# Walking a nanobody across the surface of a sulfur carrier protein

The target is the molybdopterin synthase sulfur carrier subunit from Neoptera.

Target sequence: MADISAVEIQVLFFAKARELCGKKESQLLIPSATSYDNLLDEIVQKFSLEPIRDNLILAINEEYATSESEVHLKEGDQVAVIPPLSGG

Starting binder, a nanobody (VHH) numbered sequentially along its chain: QVQLVESGGGLVQAGGSLRLSCAASGITLRDYYVGWYRQAPGKERELVAGIFVYYGATYYADSVKGRFTISRDNAKNTVYLQMNSLKPEDTAVYYCAAVDTTDPSNRYWGQGTQVTVSS

A model of the two together, with the target as the first chain:
């Protein structure tokens, strides 16, 4: 039986985030329901983005994430990691 | 060489409790999703509980909610399954698996531990 509480997403890295982690994209297995902060913390930890953690914004499927406490993800969702305005 | 070693299985009467352990070597479980699966004879292996070890998020199958608790001890590189109020229907071989969250096709399996619940 498939694991229905975990989903595989694509994480996309731009500008300084791409420079720090050394890739344009990666897979990530994550709970299908999680908080914005947990999602951001997981991405920062897994891809060594601590130097810019406080400046990152996540966009889910090309929409900026809301301030809501819960984020709902499905298989194949794309999460973009966007540092503000400082070019790479 | 990655190894996952399950322990803690055995024979127990209905209503009893067991605690399963999954100890890992060769990987750091903190970076993994760890699941407890079970397989009864003639049935497919099913996920009963899982944990994202880094931040502790958990999942439970409906059949075990309120009775089973998954937990972790990062210092011992070990994940546990506390099984309370056991029923004969819980009889199965229990396996742990570690899934690399940044490469989910990469999974490691233990050899399993037998749990038998007598009525």
């Amino acid at each position: 039986m498939a694991d229905i509480s975990a989903v595989e997403i694509q994480v996309l890295f731009f500008a300084k985030a791409r420079e720090l982690c050394g890739k344009k994209e990666s897979q990530l297995l994550i709970p299908s329901a999680t908080s914005y902060d947990n999602l951001l913390d997981e991405i920062v930890q897994k891809f060594s983005l601590e130097p810019i953690r406080d400046n990152l914004i996540l966009a889910i499927n090309e929409e900026y994430a809301t301030s809501e406490s819960e984020v709902h993800l499905k298989e194949g969702d794309q999460v973009a990691v966007i540092p503000p305005l400082s070019g790479g | 060489q990655v190894q996952l070693v399950e322990s803690g299985g055995g024979l127990v009467q209905a209503g009893g409790s067991l605690r399963l352990s999954c100890a890992a070597s060769g990987i750091t479980l903190r970076d993994y999703y760890v699941g407890w699966y079970r397989q009864a004879p003639g049935k497919e292996r099913e996920l009963v509980a899982g944990i994202f070890v880094y931040y502790g998020a958990t999942y439970y199958a409906d059949s075990v909610k309120g009775r089973f608790t998954i937990s972790r001890d990062n210092a011992k590189n070990t994940v546990y399954l506390q099984m309370n109020s056991l029923k004969p229907e819980d009889t199965a071989v229990y396996y742990c698996a570690a899934v690399d969250t940044t490469d989910p096709s990469n999974r490691y399996w233990g050899q399993g531990t037998q749990v038998t619940v007598s009525s």

The binding outcomes below, like the structures they are scored from, are computed rather than measured.

1. The first variant carried a single edit, Y55Q, in the binder's CDR2. In the starting design, Y55 packed against two target residues, P31 on a strand and E42 on a helix. With glutamine there, computed binding went up by a large margin, so Y55Q was carried forward. Q55 hydrogen-bonded to the backbone of the target's N38, packed on that residue, and formed another hydrogen bond to E42. Nearby, the binder's Y54 gained contact with E42, while P104 lost its contact with L29. A likely reason for the gain is that a polar side chain suits this polar stretch of helix better than an aromatic ring does.

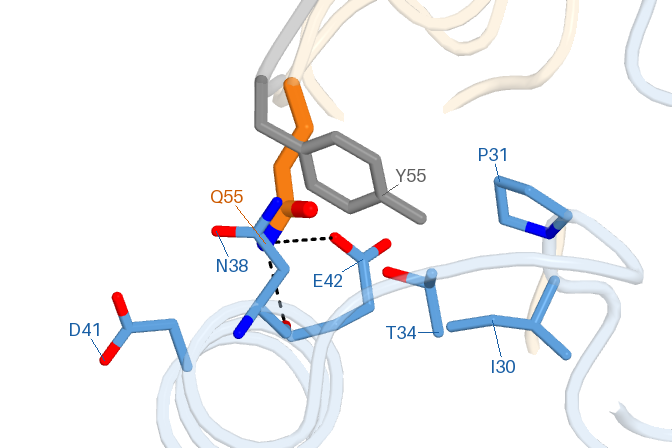
Close-up of Y55Q near the target's N38, D41, E42 and P31, with the old side chain in gray, the new one in orange and the target's residues in blue. Each close-up shows one of several predicted models, with close polar atoms joined by dashes; the discussion ignores those that don't recur across predictions.

2. The next variant combined F52N/Y54V/P104Y. In the best design so far, F52 (CDR2) lay against A6, L29, I30 and P31, all on target strands. Y54 (CDR2) packed on the helix residues E42 and Q45, and P104 (CDR3) on E8 and Q27. The triple edit was far inferior by the computed score and was dropped. The model did not settle on a reliable placement, so there are no new contacts to read. Swapping F52 for a small polar residue beside a greasy strand may have contributed, but the three edits cannot be separated here.

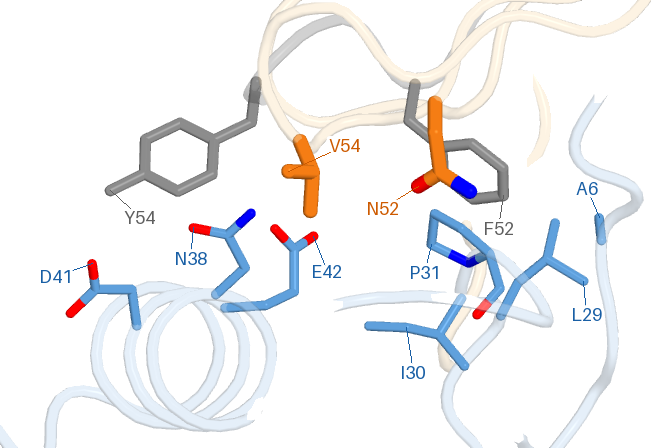
Close-up of F52N and Y54V, with the variant laid onto the earlier design's pose, near the target's A6, L29, I30, P31 and E42.

3. F52L then tested position 52 alone. The phenylalanine being replaced still packed on the target's A6, L29, I30 and P31. Leucine was predicted to destabilize the complex severely, and F52 stayed. Again no dependable pose emerged. Leucine is hydrophobic too, so greasiness alone does not seem to be enough; the size and flat aromatic ring of phenylalanine probably matter as well.

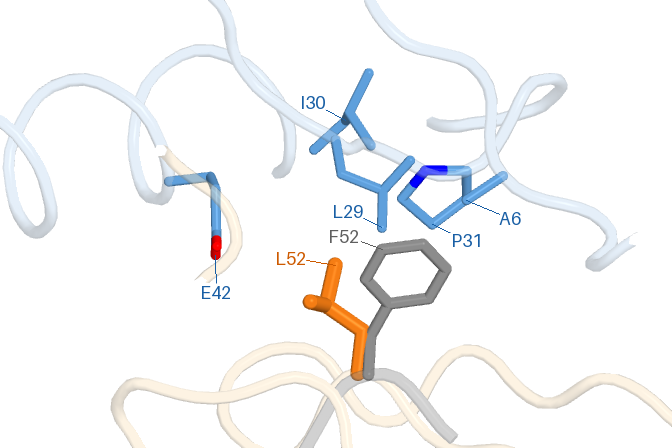
Close-up of F52L near the target's A6, L29, I30 and P31.

4. D31N was an edit in CDR1. D31 hydrogen-bonded to the target's Q45, and its backbone made a second hydrogen bond to K46. Predicted affinity was essentially unchanged, and the best design so far kept its aspartate. N31 held on to the bond with Q45 but lost the backbone bond to K46. Aspartate and asparagine are similar in size and both polar, which may be why the swap was tolerated. The contacts do not show why losing the K46 bond carried no visible cost.

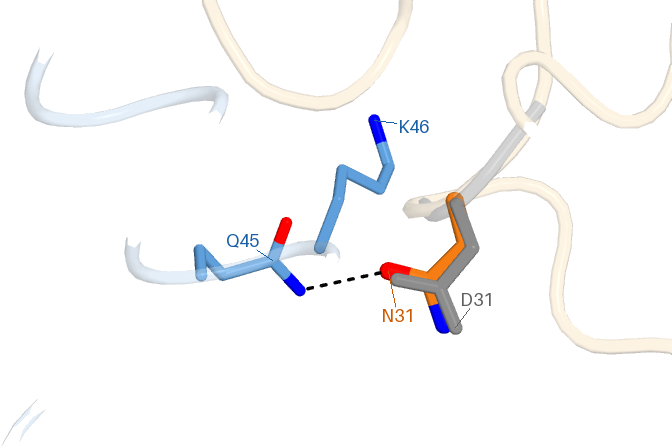
Close-up of D31N near the target's Q45 and K46.

5. This variant joined V34I/Y54G/Q55Y. V34, in CDR1, had no steady contact with the target. Y54 packed on E42 and Q45, and Q55 made its hydrogen bonds to the N38 backbone and to E42. The combination was predicted to bind more weakly, and none of it was kept. I34 still touched nothing steadily, G54 lost the helix contacts, and Y55 returned to P31 and E42, as in the starting design. The binder's Y33 did gain contact with A6. Glycine has no side chain to reach the helix, a plausible part of the loss, though the edits came together.

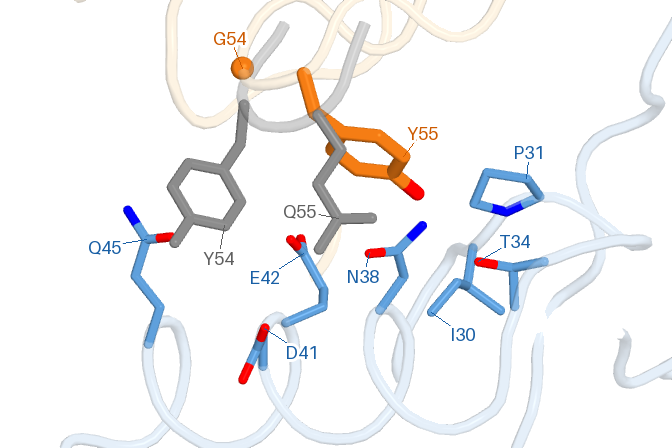
Close-up of Q55Y and Y54G near the target's P31, N38, D41, E42 and Q45.

6. F52R placed a charged residue where F52 had been packing on A6, L29, I30 and P31. Computed binding went down steeply, and the edit was discarded. The modelled complex gave no trustworthy position for the arginine. The probable reason is simple: a positive charge is costly to bury against a hydrophobic strand.

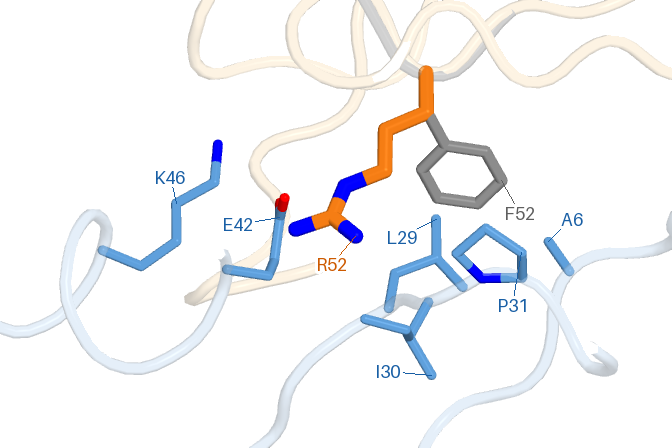
Close-up of F52R, with the variant laid onto the earlier design's pose, near the target's A6, L29, I30, P31 and K46.

7. Q55N shortened the side chain at position 55 while keeping its amide group. Q55 had been hydrogen-bonded to the N38 backbone and to E42, and packed on N38. The variant was predicted to bind far more weakly, so glutamine remained. No reliable pose was available to show what N55 did. The same chemistry on a shorter side chain may fail to reach the helix.

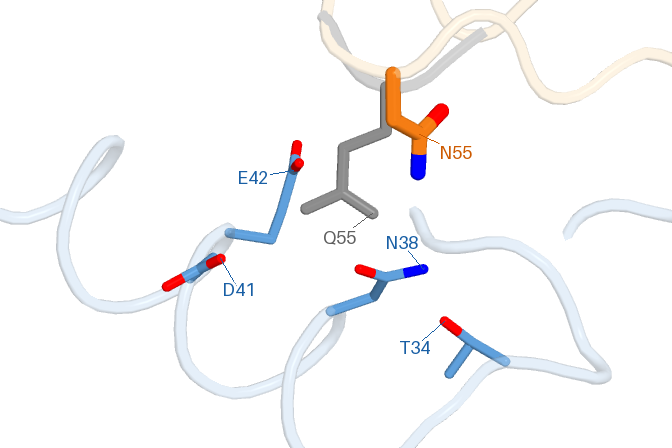
Close-up of Q55N, with the variant laid onto the earlier design's pose, near the target's N38, D41 and E42.

8. Y54V took the neighbouring position by itself. Y54 packed on the target's E42 and Q45. Predicted affinity was lower, plainly though not drastically, and the tyrosine was retained. V54 had no steady contact with the target. Q55 also lost its hydrogen bond to the N38 backbone and its packing on N38, while Y33 picked up contact with A6. Valine is much smaller than tyrosine, so it probably cannot cover the same stretch of helix.

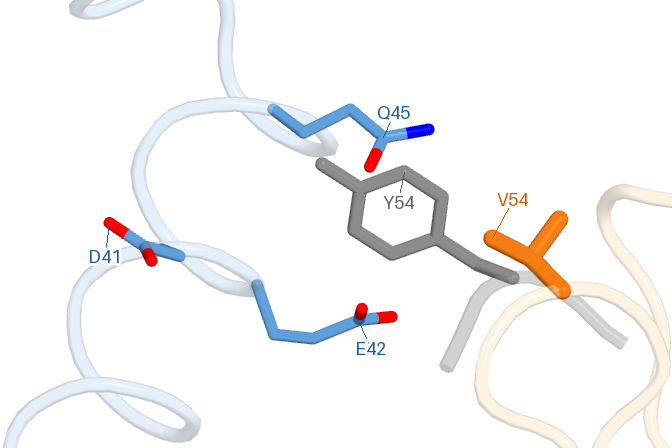
Close-up of Y54V near the target's D41, E42 and Q45.

9. Q55F put an aromatic, wholly nonpolar side chain in place of Q55, which was bonded to the N38 backbone and E42. By the computed score the variant was far inferior, and it went no further. Its placement was too uncertain for contacts to be read. Phenylalanine cannot form the side-chain hydrogen bonds that glutamine made, which is the likeliest explanation.

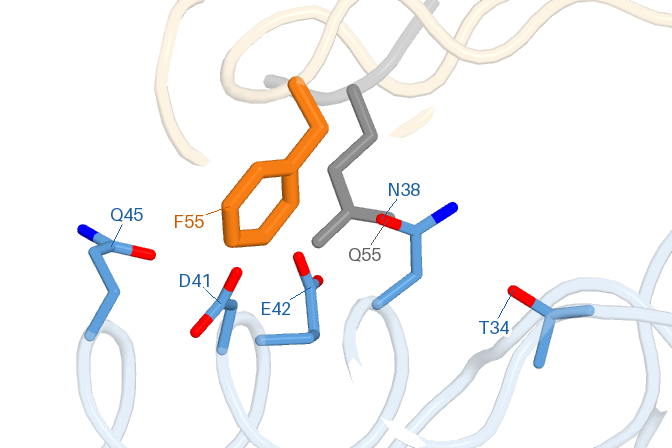
Close-up of Q55F near the target's N38, D41, E42 and Q45.

10. T101F moved to CDR3. T101 paired with the target's L29 through a backbone-to-backbone hydrogen bond, packed on L29, and hydrogen-bonded to K46. The edit was predicted to destabilize the complex badly, and the best design so far was left as it was. The model offered no confident arrangement of the new residue. Phenylalanine is much larger than threonine and has no polar group on its side chain, so it may not fit at this close contact.

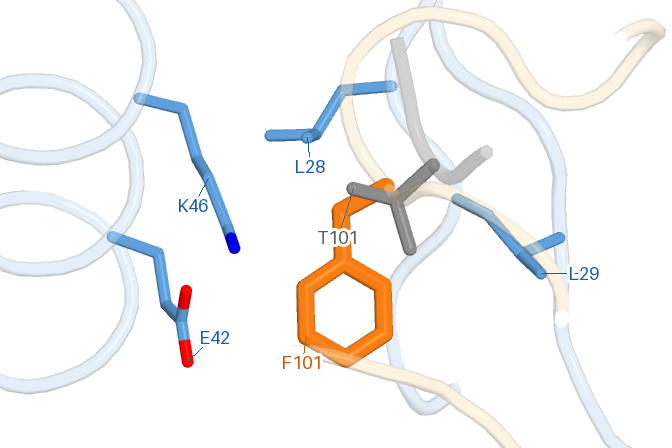
Close-up of T101F near the target's L28, L29, E42 and K46.

11. T102V changed the next CDR3 residue. T102 packed on the target's K46 and F47, at the end of the helix. Computed binding stayed about level, and the edit was not adopted. V102 packed on the same two residues, though Y54 lost its contact with E42. Threonine and valine are nearly the same size, which fits the small effect.

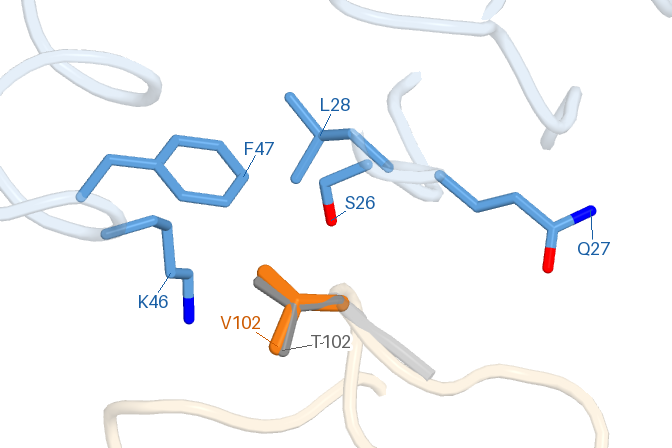
Close-up of T102V near the target's Q27, L28, K46 and F47.

12. The next variant combined A57P/V99T/T102V. A57 (CDR2) packed on P31, V99 (CDR3) made only marginal contact with L29, and T102 packed on K46 and F47. Together the edits were superior by the computed score, a clear gain, and all three were carried forward. P57 and V102 kept the contacts of the residues they replaced, T99 now packed on L29, and Y33 gained A6. T102V had made no difference alone, so the improvement probably depends on A57P, V99T or the combination; this variant cannot say which.

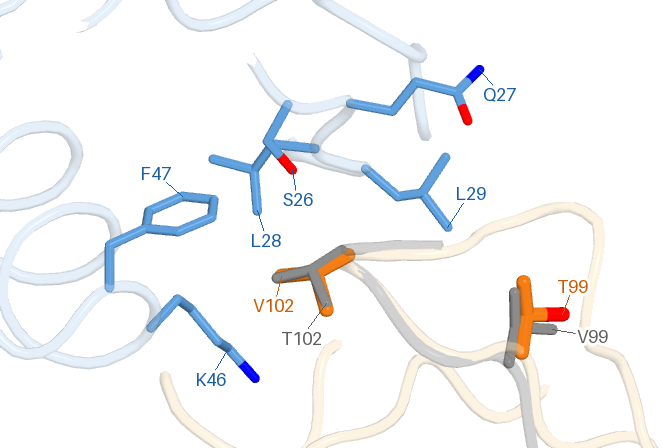
Close-up of T102V and V99T near the target's Q27, L29, K46 and F47.

13. F52L was tried again, this time on the improved background. F52 still packed on the same four strand residues, A6, L29, I30 and P31. Once more the variant was predicted to bind far more weakly, and F52 was kept. As before, no dependable pose was found. The three added edits did not make leucine acceptable, which strengthens the inference that this spot favors an aromatic ring.

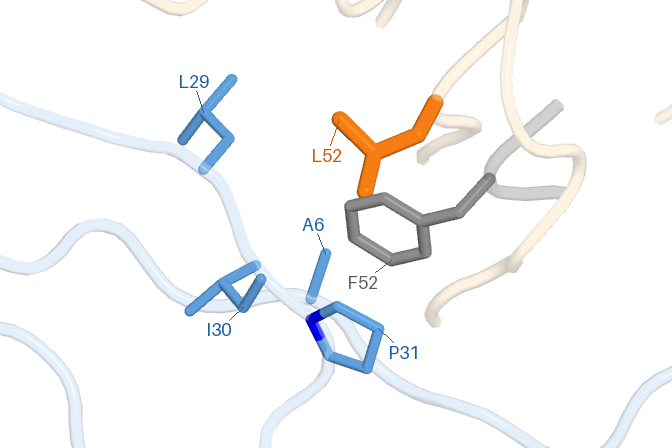
Close-up of F52L, on the newer background, near the target's A6, L29, I30 and P31.

14. Q55N also returned on the new background. Here Q55 hydrogen-bonded to the N38 backbone and packed on N38. Predicted affinity was again lower, this time by a more moderate amount, and glutamine stayed. Now the new contacts could be read: N55 only grazed E42, D31 lost its backbone bond to K46, and Y54 lost its contact with E42. This agrees with the idea that asparagine is too short.

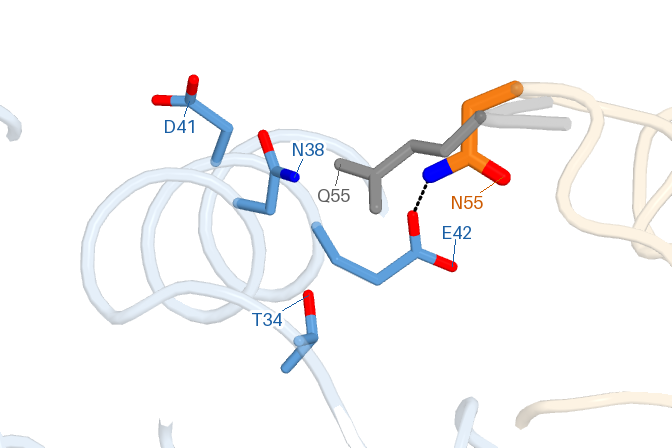
Close-up of Q55N, on the newer background, near the target's N38, D41 and E42.

15. Next came F52Y/Y54F/Y59I, all in CDR2. F52 covered A6, L29, I30 and P31; Y54 hydrogen-bonded to D41 and packed on E42 and Q45; Y59 made slight contact with D3, I4 and S5. Computed binding fell sharply, and the set was rejected. The model gave no clear placement for any of the three. One possible factor is that Y54F removes the hydroxyl, and with it any side-chain hydrogen bond to D41, but no single edit can be blamed.

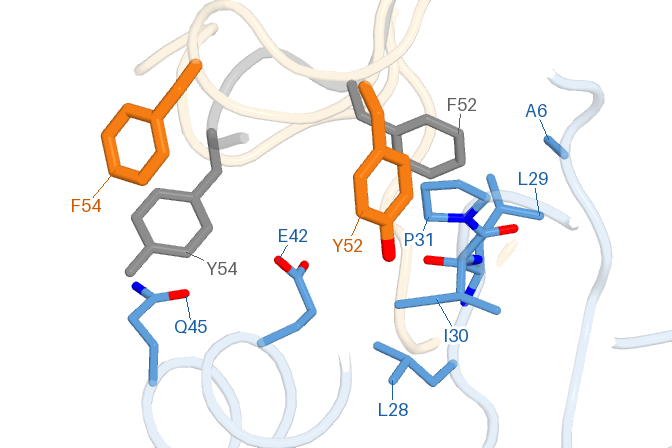
Close-up of F52Y and Y54F, with the variant laid onto the earlier design's pose, near the target's A6, L29, P31, E42 and Q45.

16. Q55L replaced the glutamine, with its hydrogen bond to the N38 backbone and its packing on N38, by a hydrocarbon side chain of similar size. The variant was predicted to bind more weakly, so Q55 was retained. L55 packed on P31 and E42 instead, much as the original tyrosine had. Leucine cannot hydrogen-bond through its side chain, and the new packing apparently did not make up for that.

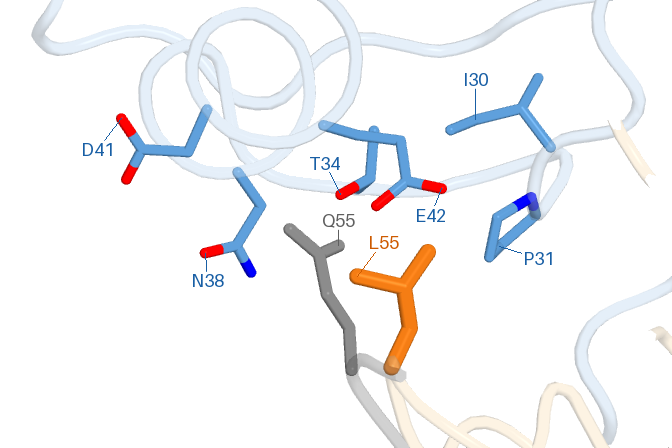
Close-up of Q55L near the target's P31, N38, D41 and E42.

17. Q55S tested a small polar residue at the same place, where Q55 held the N38 backbone and packed on N38. It was inferior by the computed score, and the best design so far stood. S55 made only slight contact with E42. Serine is polar but short, so length seems to matter here as well as polarity.

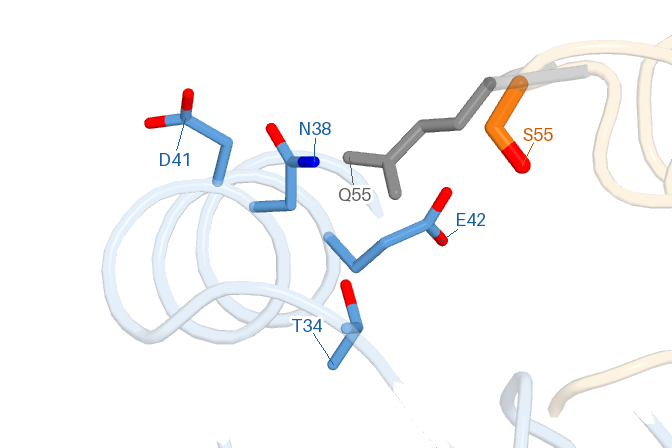
Close-up of Q55S near the target's N38, D41 and E42.

18. Y59L changed the CDR2 residue whose contact with D3, I4 and S5 was slight. The edit was predicted to stabilize the complex, a clear gain, and was carried forward. L59 packed on S5 and A6. This came despite two losses nearby: the backbone-to-backbone hydrogen bond between the binder's T58 and I4, and the packing of K65 on D3. A compact hydrophobic side chain probably suits the patch beside A6 better than tyrosine did.

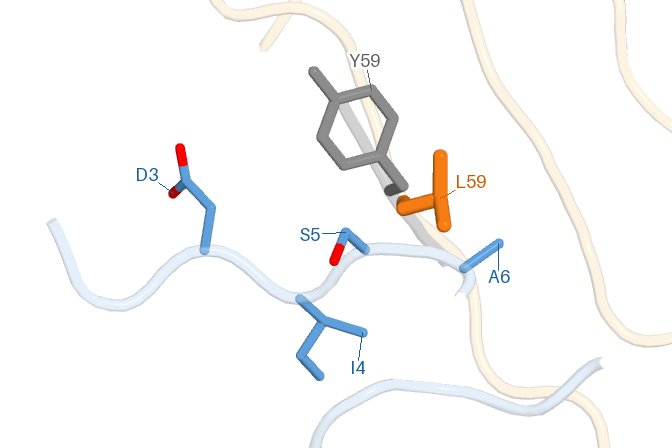
Close-up of Y59L near the target's D3, I4, S5 and A6.

The best design overall is this last variant, which carries Y55Q/A57P/V99T/T102V/Y59L. Its predicted affinity is far higher than that of the starting binder.

Final binder sequence: QVQLVESGGGLVQAGGSLRLSCAASGITLRDYYVGWYRQAPGKERELVAGIFVYQGPTLYADSVKGRFTISRDNAKNTVYLQMNSLKPEDTAVYYCAATDTVDPSNRYWGQGTQVTVSS

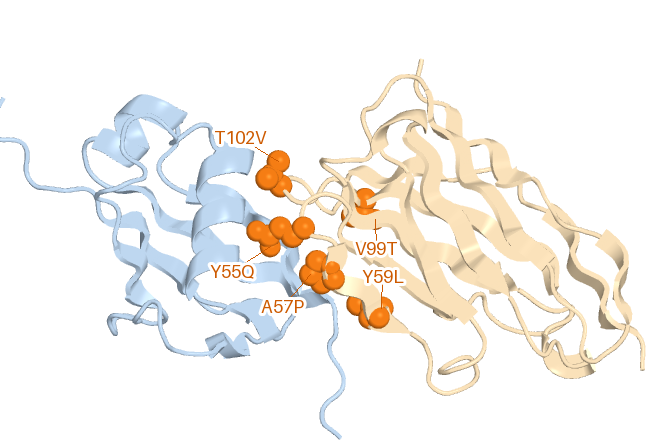
The whole final complex, with the target in pale blue, the binder in pale orange, and the side chains that differ from the start as orange spheres.

**What this target wants from a binder**

The predictions favor a binder that treats the site as two surfaces. One is a hydrophobic strand region around A6, L29, I30 and P31. Here F52 is the central residue: leucine and arginine each failed badly alone, and asparagine and tyrosine failed in combinations that leave their own effects unsettled. Keep phenylalanine, and avoid charge. At position 59, leucine is favored over tyrosine, while isoleucine was seen only alongside other edits.

The other surface is the polar helix with N38, D41, E42 and Q45. Position 55 calls for a side chain that is both polar and long enough. Glutamine was favored over tyrosine, phenylalanine, leucine, asparagine and serine, although tyrosine's return came with other edits. Position 54 favors tyrosine over valine; glycine and phenylalanine were never tested there alone.

In CDR3, T101 is best left as it is, since phenylalanine was strongly disfavored. Position 102 accepts threonine or valine, and position 31 in CDR1 accepts aspartate or asparagine. Proline at 57 and threonine at 99 arrived together in a better design, so their separate value is unknown. Y33 touches A6 and L29 but was never varied, so its importance remains an open question.